The target is a terminase small subunit, or possibly one domain of it, a protein that helps a virus recognize its DNA for packaging. The site is a largely helical surface on which acidic and basic side chains surround hydrophobic ones. The binder is a helical miniprotein of 65 residues.

Target sequence: MPYQNFLREGAGSMAKTASNHSKAHMDNMNKKAAAAHKKQTIERIKAFLKQSEEYFDVQDRLEQAYSEAGLANAMRWTVQRLQGDYDYNDGREAEVVEAQVEAFEAGDEEIDDPRCVMSYYVRLAYQRIQEQIDTSPIYQEKGMVTRGIFLNKQKRLGGYQDKQETRQDISVNVTFGDGVDASDFK

Starting binder: SAAADEFIEAVEARAKEDGEGAFKAARRRARRILRRSPSQEAHRLYNRVTREFIIYRERVKRRDQ

Computed backbone of the complex, before any changes:
Amino acid sequence: MPYQNFLREGAGSMAKTASNHSKAHMDNMNKKAAAAHKKQTIERIKAFLKQSEEYFDVQDRLEQAYSEAGLANAMRWTVQRLQGDYDYNDGREAEVVEAQVEAFEAGDEEIDDPRCVMSYYVRLAYQRIQEQIDTSPIYQEKGMVTRGIFLNKQKRLGGYQDKQETRQDISVNVTFGDGVDASDFK
Amino acid sequence: SAAADEFIEAVEARAKEDGEGAFKAARRRARRILRRSPSQEAHRLYNRVTREFIIYRERVKRRDQ
Repeated sequence: MPYQNFLREGAGSMAKTASNHSKAHMDNMNKKAAAAHKKQTIERIKAFLKQSEEYFDVQDRLEQAYSEAGLANAMRWTVQRLQGDYDYNDGREAEVVEAQVEAFEAGDEEIDDPRCVMSYYVRLAYQRIQEQIDTSPIYQEKGMVTRGIFLNKQKRLGGYQDKQETRQDISVNVTFGDGVDASDFK
Repeated sequence: SAAADEFIEAVEARAKEDGEGAFKAARRRARRILRRSPSQEAHRLYNRVTREFIIYRERVKRRDQ
């Protein structure tokens, strides 16, 4: 009688099948959780773009300086979270980051690393704060010059500079956007 | 900014014929401007174009459903 053979094969097959079913179930749940997290991050990027621009617009209207803490507060984030998202792209090649940003802006749902895209826009927001420190009359007033010099020495605010020609009349180039091609800027 | 509003209006008018291609071109132009001269105006334009493109894509997606 192949009874032990049936029991051994049946028991082993049943245990192996149950183990494989449980593993497949857990793998499926992990995939769904990861996809949900990516989708949530994508929505946070959209919120960041909107809320950060609202912050900058409010500061402009009130003629008040931009700040790291002000931006974080407007997002209802800690400064540490904002800095963490900034730092996320440290060491990444720009081409890799830009490809993911292009996919995000095209509406692709298969973005490998949405936090990379968040970091890109966070860094742009820091660049915007830095540009105000460098050029705004706010920092030309007596008493604010020292604050501007101090802020320029901060890693995230003073470490980014575009030393290229800042010079061209951007407002002229922007205002003829009636299909005039970008070759005017090359 | 009035310049950004005028630019977006032109892009939206173009999009009636070219669809999302108009926004893709506008985004590339705004990004090039930002790269050459990262002024407050250039930053505002790039953010605005990015947000309007996202809104446009979401609107088209809903319409096609």

All structures and binding effects described here are computed, and none has been measured.

At the start, the binder's second helix offers Arg27 and Arg31 to the target's acidic patch of Glu98, Glu102 and Glu105. Its third helix runs along the site, from Gln40 beside the target's Tyr66 to Glu58, which pairs with the target's Lys46. Each variant is made from the best design so far and compared with it.

Gln40→Tyr gives a large predicted loss and is dropped. The binder's glutamine hydrogen-bonds to the target's Tyr66, Arg128 and Glu131, whereas the tyrosine variant cannot be placed reliably on the target. A compact amide both donates and accepts hydrogen bonds, and a bulky ring probably cannot reach the same partners.

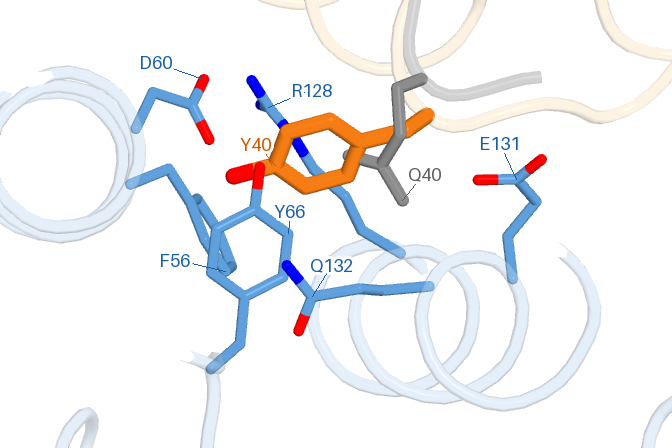
Gln40→Tyr is laid onto the earlier pose near the target's Tyr66, Arg128 and Glu131, with the old side chain gray, the new one orange and target residues blue. The close-ups each come from a single predicted structure, whose polar contacts are dashed; a bond that most other predictions lack is treated as absent in the text.

With Arg62→Ala, predicted binding is stronger, and the edit is kept. Neither side chain, near the end of the binder's third helix, touches the target consistently. The binder shifts its position, but the contacts do not explain the gain.

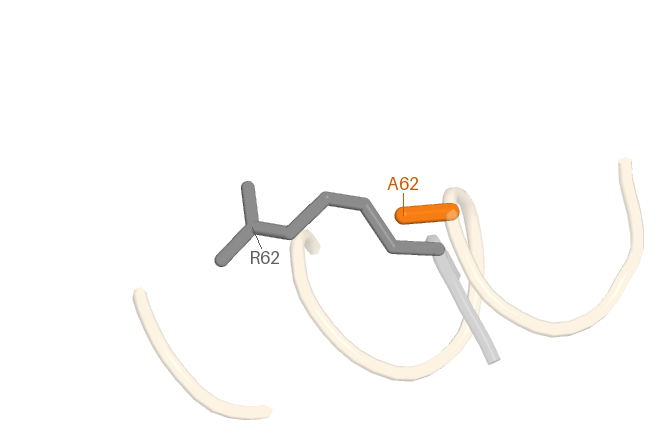
Arg62→Ala is shown with no target residue close enough to draw.

Asn47→Arg is predicted to bind much worse and is discarded. In the middle of the third helix, arginine keeps asparagine's hydrogen bond to the backbone of the target's Leu49 and adds one to its Ser52. However, it gives up contact with the target's Glu53 and brings positive charge near its Arg128. The binder shifts, its Arg51 leaves the target's Leu49, and its Lys61 loses a salt bridge. In this setting, the longer side chain may unsettle its neighbors.

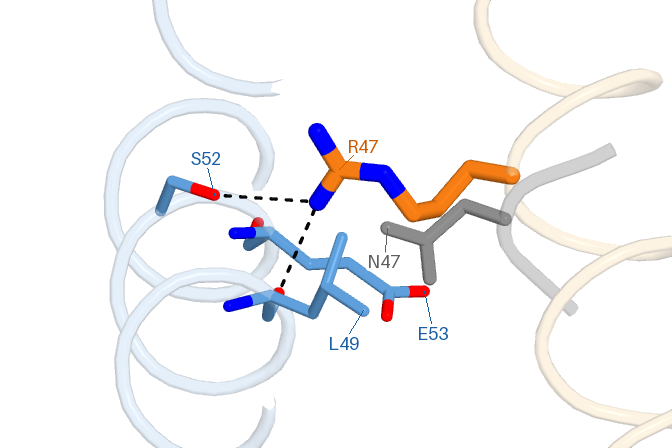
Asn47→Arg is shown with the target's Leu49, Ser52 and Glu53.

Arg27→Ile/Asn47→Trp/Arg57→Leu comes out behind in the prediction and is not kept. The new tryptophan fits against a broad target patch including Phe48, Leu49, Tyr121 and Leu124. Meanwhile, the binder's Ile27 cannot make arginine's salt bridge to the target's Glu105, and Leu57 only grazes the target's Gly107, where arginine lay against both Ala106 and Gly107. No single edit can be blamed, but added hydrophobic contact does not guarantee a predicted gain.

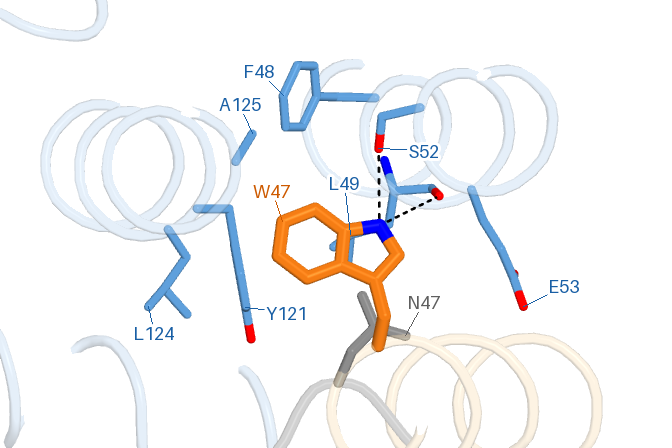
Asn47→Trp is shown with the target's Phe48, Leu49, Tyr121 and Leu124.

Arg27→Lys leaves predicted binding about the same, so arginine stays. Lysine preserves both the close contact and the salt bridge with the target's Glu105, which the binder's Arg31 also reaches as the pose shifts. Either long, positive side chain seems to suit this acidic patch.

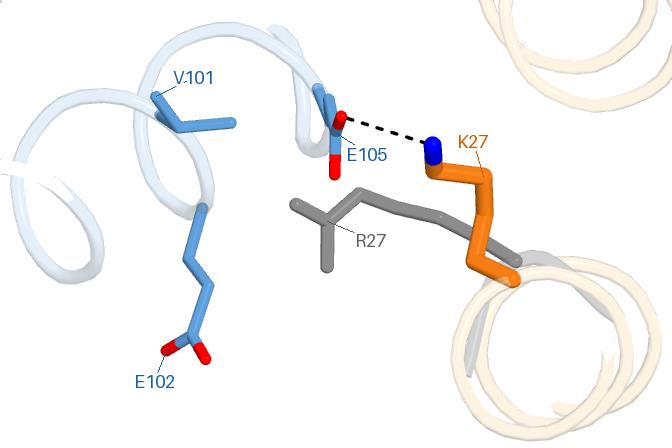
Arg27→Lys is shown with the target's Val101, Glu102 and Glu105.

For Arg29→His/Ser37→Val/Arg44→Met, predicted binding is far weaker, and the edits are dropped. No dependable bound arrangement emerges. Of the replaced binder residues, only Arg44 has a steady partner in the best design so far, a salt bridge to the target's Asp60. Losing it to uncharged methionine is a plausible cause, although the other edits may contribute.

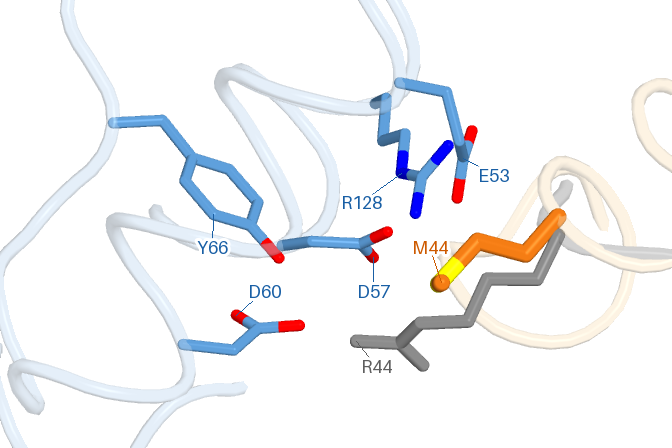
Arg44→Met is laid onto the earlier pose near the target's Glu53, Asp57, Asp60 and Arg128.

Ala3→Pro/Asn47→Arg brings a large predicted loss and is set aside. Position 3, in the binder's first helix, has no lasting target contact before or after. The new Arg47 again leaves the target's Glu53 and approaches its Arg128, while the binder's Arg51 loses the target's Leu49 and Lys50. The resemblance to Asn47→Arg alone points to the arginine as the likely cause.

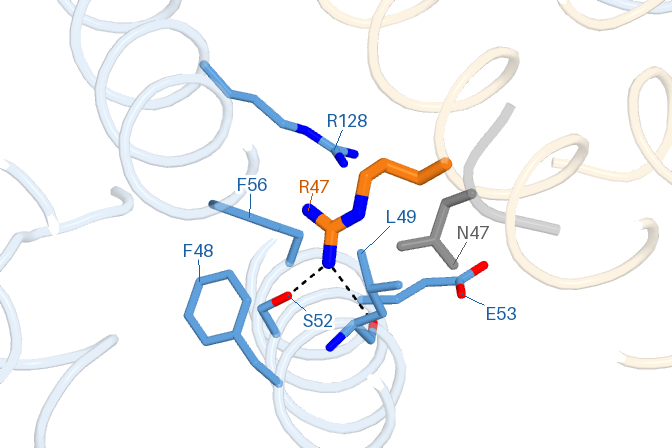
Asn47→Arg is shown with the target's Leu49, Ser52, Glu53 and Arg128.

Ala3→Pro/Asp18→Glu/Arg51→Ile is predicted to bind better, and all three edits are carried forward. The first-helix edits make no consistent target contact. In the third helix, Ile51 retains arginine's contacts with the target's Leu49 and Lys50 and adds Glu53. Isoleucine plausibly suits the leucine and the hydrocarbon stems of its charged neighbors, though its effect is not isolated. As the binder shifts, its Asn47 gains a hydrogen bond to the target's Glu53 and its Arg27 a salt bridge to Glu102, while its Arg44 loses the target's Asp60.

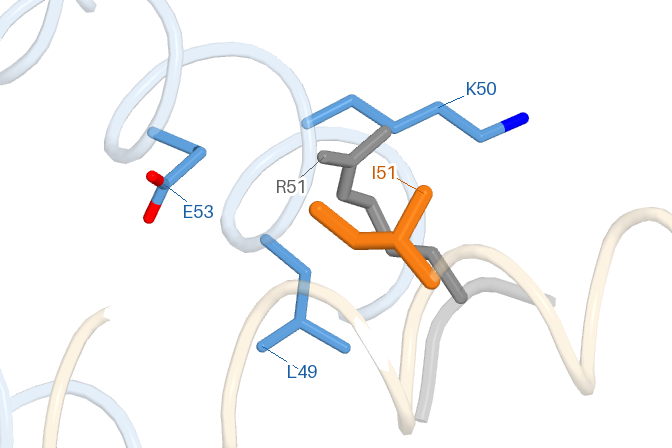
Arg51→Ile is shown with the target's Leu49, Lys50 and Glu53.

A predicted gain follows Ala4→Val/Arg29→Tyr, which becomes the best design so far. In the first helix, valine reaches the target's Phe176, which alanine does not. In the second, tyrosine stays against the target's Asp184 but forfeits the salt bridge that arginine makes there in the preceding design. The pose moves, and the binder's Arg44 regains the target's Asp60. Better hydrophobic cover near the target's C-terminus may help, but the two edits cannot be separated.

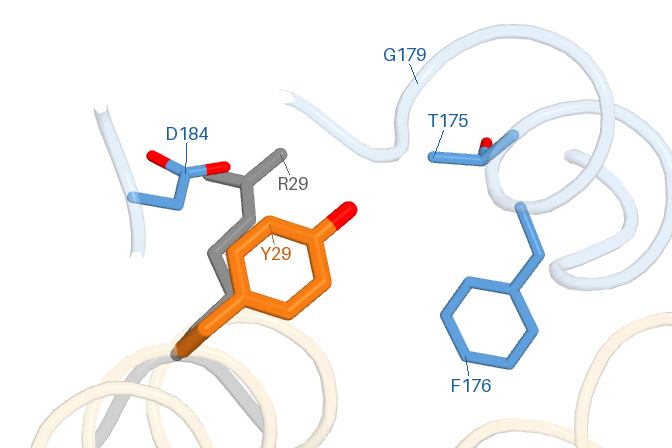
Arg29→Tyr is shown with the target's Thr175, Phe176 and Asp184.

Pro3→Lys/Leu45→Phe/Ile54→Gln falls far behind in the prediction and is abandoned. Before the edits, the binder's Pro3 and Leu45 both rest against the target's Phe176, and Ile54 lies against its Lys46 and Phe104. Afterward, the placement is too uncertain to assign contacts. Charge, extra bulk and polarity arrive together at nonpolar contacts, and any of them could be responsible.

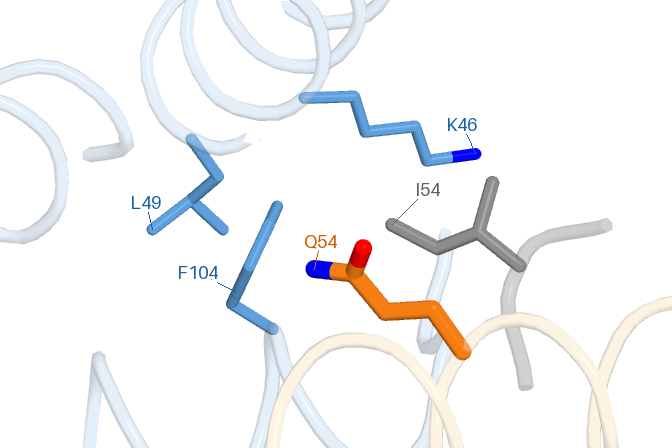
Ile54→Gln is shown with the target's Lys46, Leu49 and Phe104.

Ser39→Thr makes essentially no predicted difference, and serine is retained. In the loop before the binder's third helix, serine only brushes the target's Glu131 and Val172, and threonine brushes just Glu131. The extra methyl group apparently finds little to do.

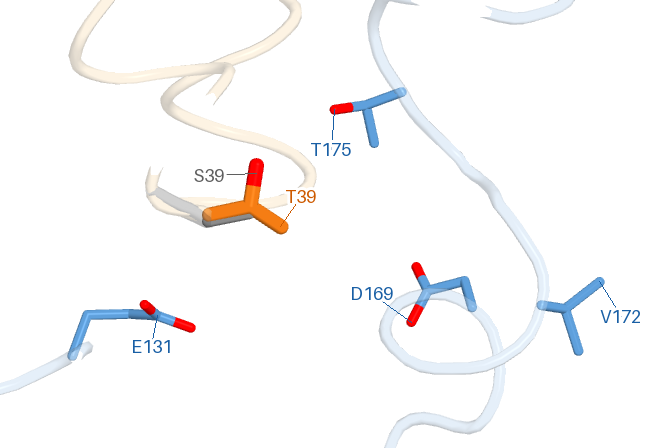
Ser39→Thr is shown with the target's Glu131, Asp169 and Val172.

Predicted binding is about level with Arg14→Lys, so this edit is also passed over. The first-helix arginine lies against the target's Phe185, while lysine has no regular partner. That particular contact therefore seems dispensable.

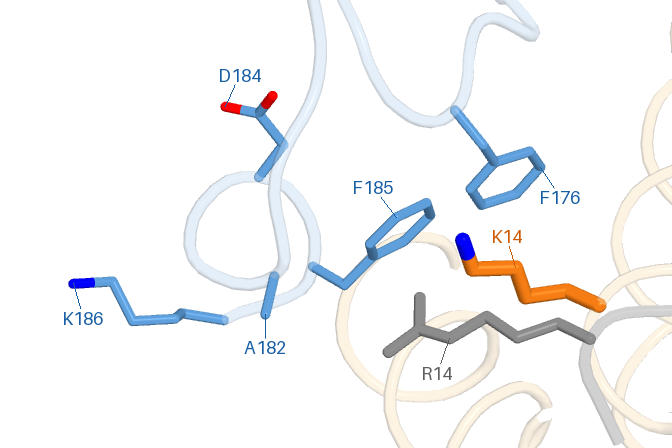
Arg14→Lys is shown with the target's Phe176, Asp184 and Phe185.

Lys24→Arg/Asn47→Arg comes out about even in the prediction and is not adopted. In the second helix, Arg24 lightly touches the target's Ala106, where lysine has no steady contact. Arg47 replaces asparagine's hydrogen bond to the target's Glu53 with bonds to its Ser52 and Leu49 backbone, this time staying against Glu53. It is still near the target's Arg128, so repulsion alone cannot explain the earlier predicted losses. The changed surroundings, including the binder's Ile51, may accommodate it better, or Arg24 may compensate.

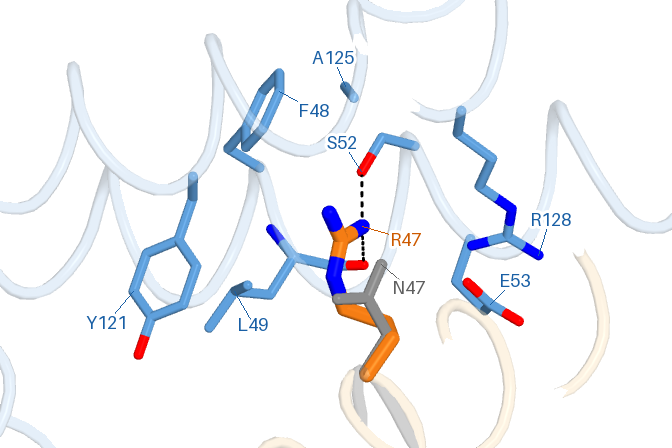
Asn47→Arg is shown with the target's Leu49, Ser52, Glu53 and Arg128.

With Ser37→Met, predicted binding is weaker, and serine stays. This binder loop position trades a glancing contact with the target's Ile170 for an equally faint one with its Arg167. The binder's His43 gains contact with the target's Leu124, but its Gln40 no longer lies snugly against Glu131. The larger side chain may disturb the start of the third helix.

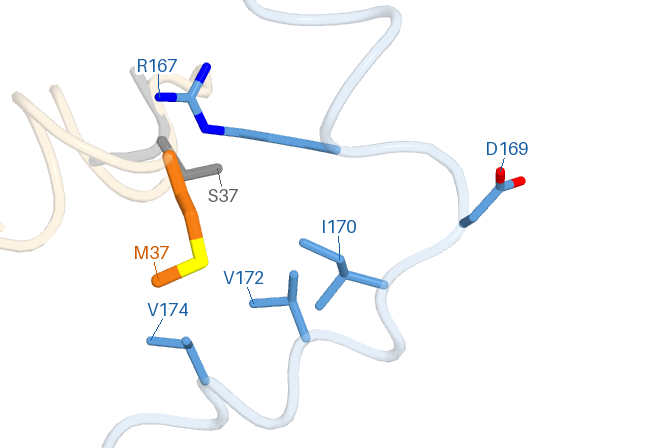
Ser37→Met is shown with the target's Arg167, Asp169 and Ile170.

Glu18→Lys/Ala26→Arg/Glu58→Asp is predicted to bind far worse and is rejected. Binder position 18 stays clear of the target, and Asp58 keeps the salt bridge to the target's Lys46. In the second helix, however, Arg26 loses alanine's contact with the target's Phe185, and the binder's Phe7 also parts from that ring as the pose shifts. A long, charged residue may spoil this hydrophobic seat, though the edit is not tested alone.

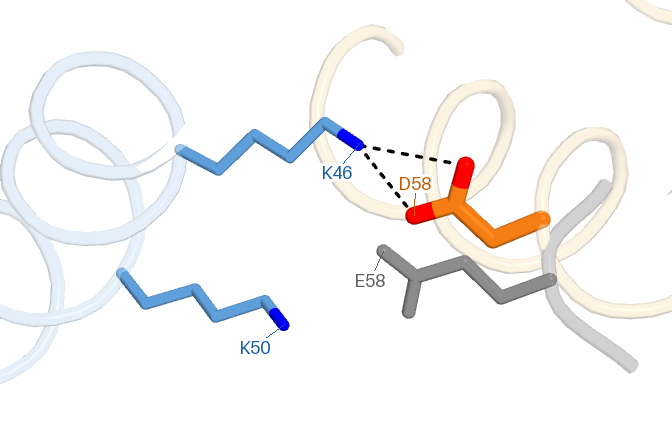
Glu58→Asp is shown with the target's Lys46 and Lys50.

The best design overall carries Ala3→Pro/Ala4→Val/Asp18→Glu/Arg29→Tyr/Arg51→Ile/Arg62→Ala. It shows a large predicted gain over the start, and its interface is modelled with confidence.

Final binder: SAPVDEFIEAVEARAKEEGEGAFKAARRYARRILRRSPSQEAHRLYNRVTIEFIIYRERVKARDQ

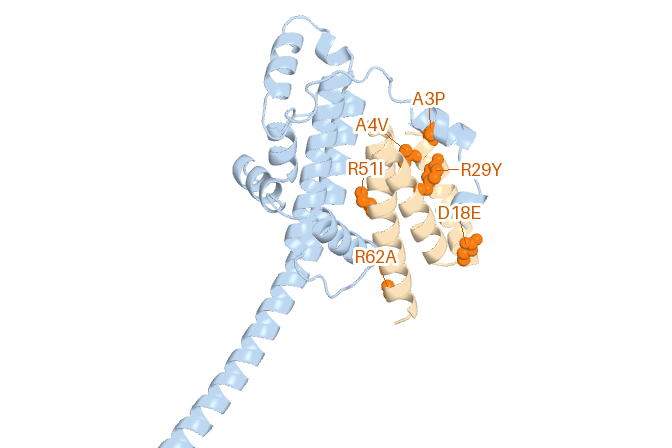
The final complex has the target in pale blue, the binder in pale orange and the side chains that differ from the start as orange spheres.

The predictions favor a binder anchored by its third helix. Glutamine at binder position 40 supplies an amide for the target's Tyr66 and Glu131, and Tyr46 hydrogen-bonds to the target's Glu105 and Tyr120. Asparagine is the safest choice at binder position 47, where arginine is at best neutral. Isoleucines at 51 and 54 cover the target's Leu49 and Phe104.

The favored design also matches charges. Its Arg44 meets the target's Glu53, Asp57 and Asp60, while its Arg27, Arg31 and Arg35 face the acidic patch of Glu98, Glu102 and Glu105, with lysine an acceptable alternative at 27. Near the target's C-terminus, nonpolar side chains appear preferred: the binder's Pro3, Val4 and Leu45 surround the target's Phe176, and its Phe7, Ala25 and Ala26 seat Phe185.

The clearest things to avoid, by these predictions, are tyrosine at binder position 40 and methionine at 37. Combined edits suggest, less firmly, that it is also best to avoid removing the charge at 44 or putting charged or polar side chains against the target's phenylalanines.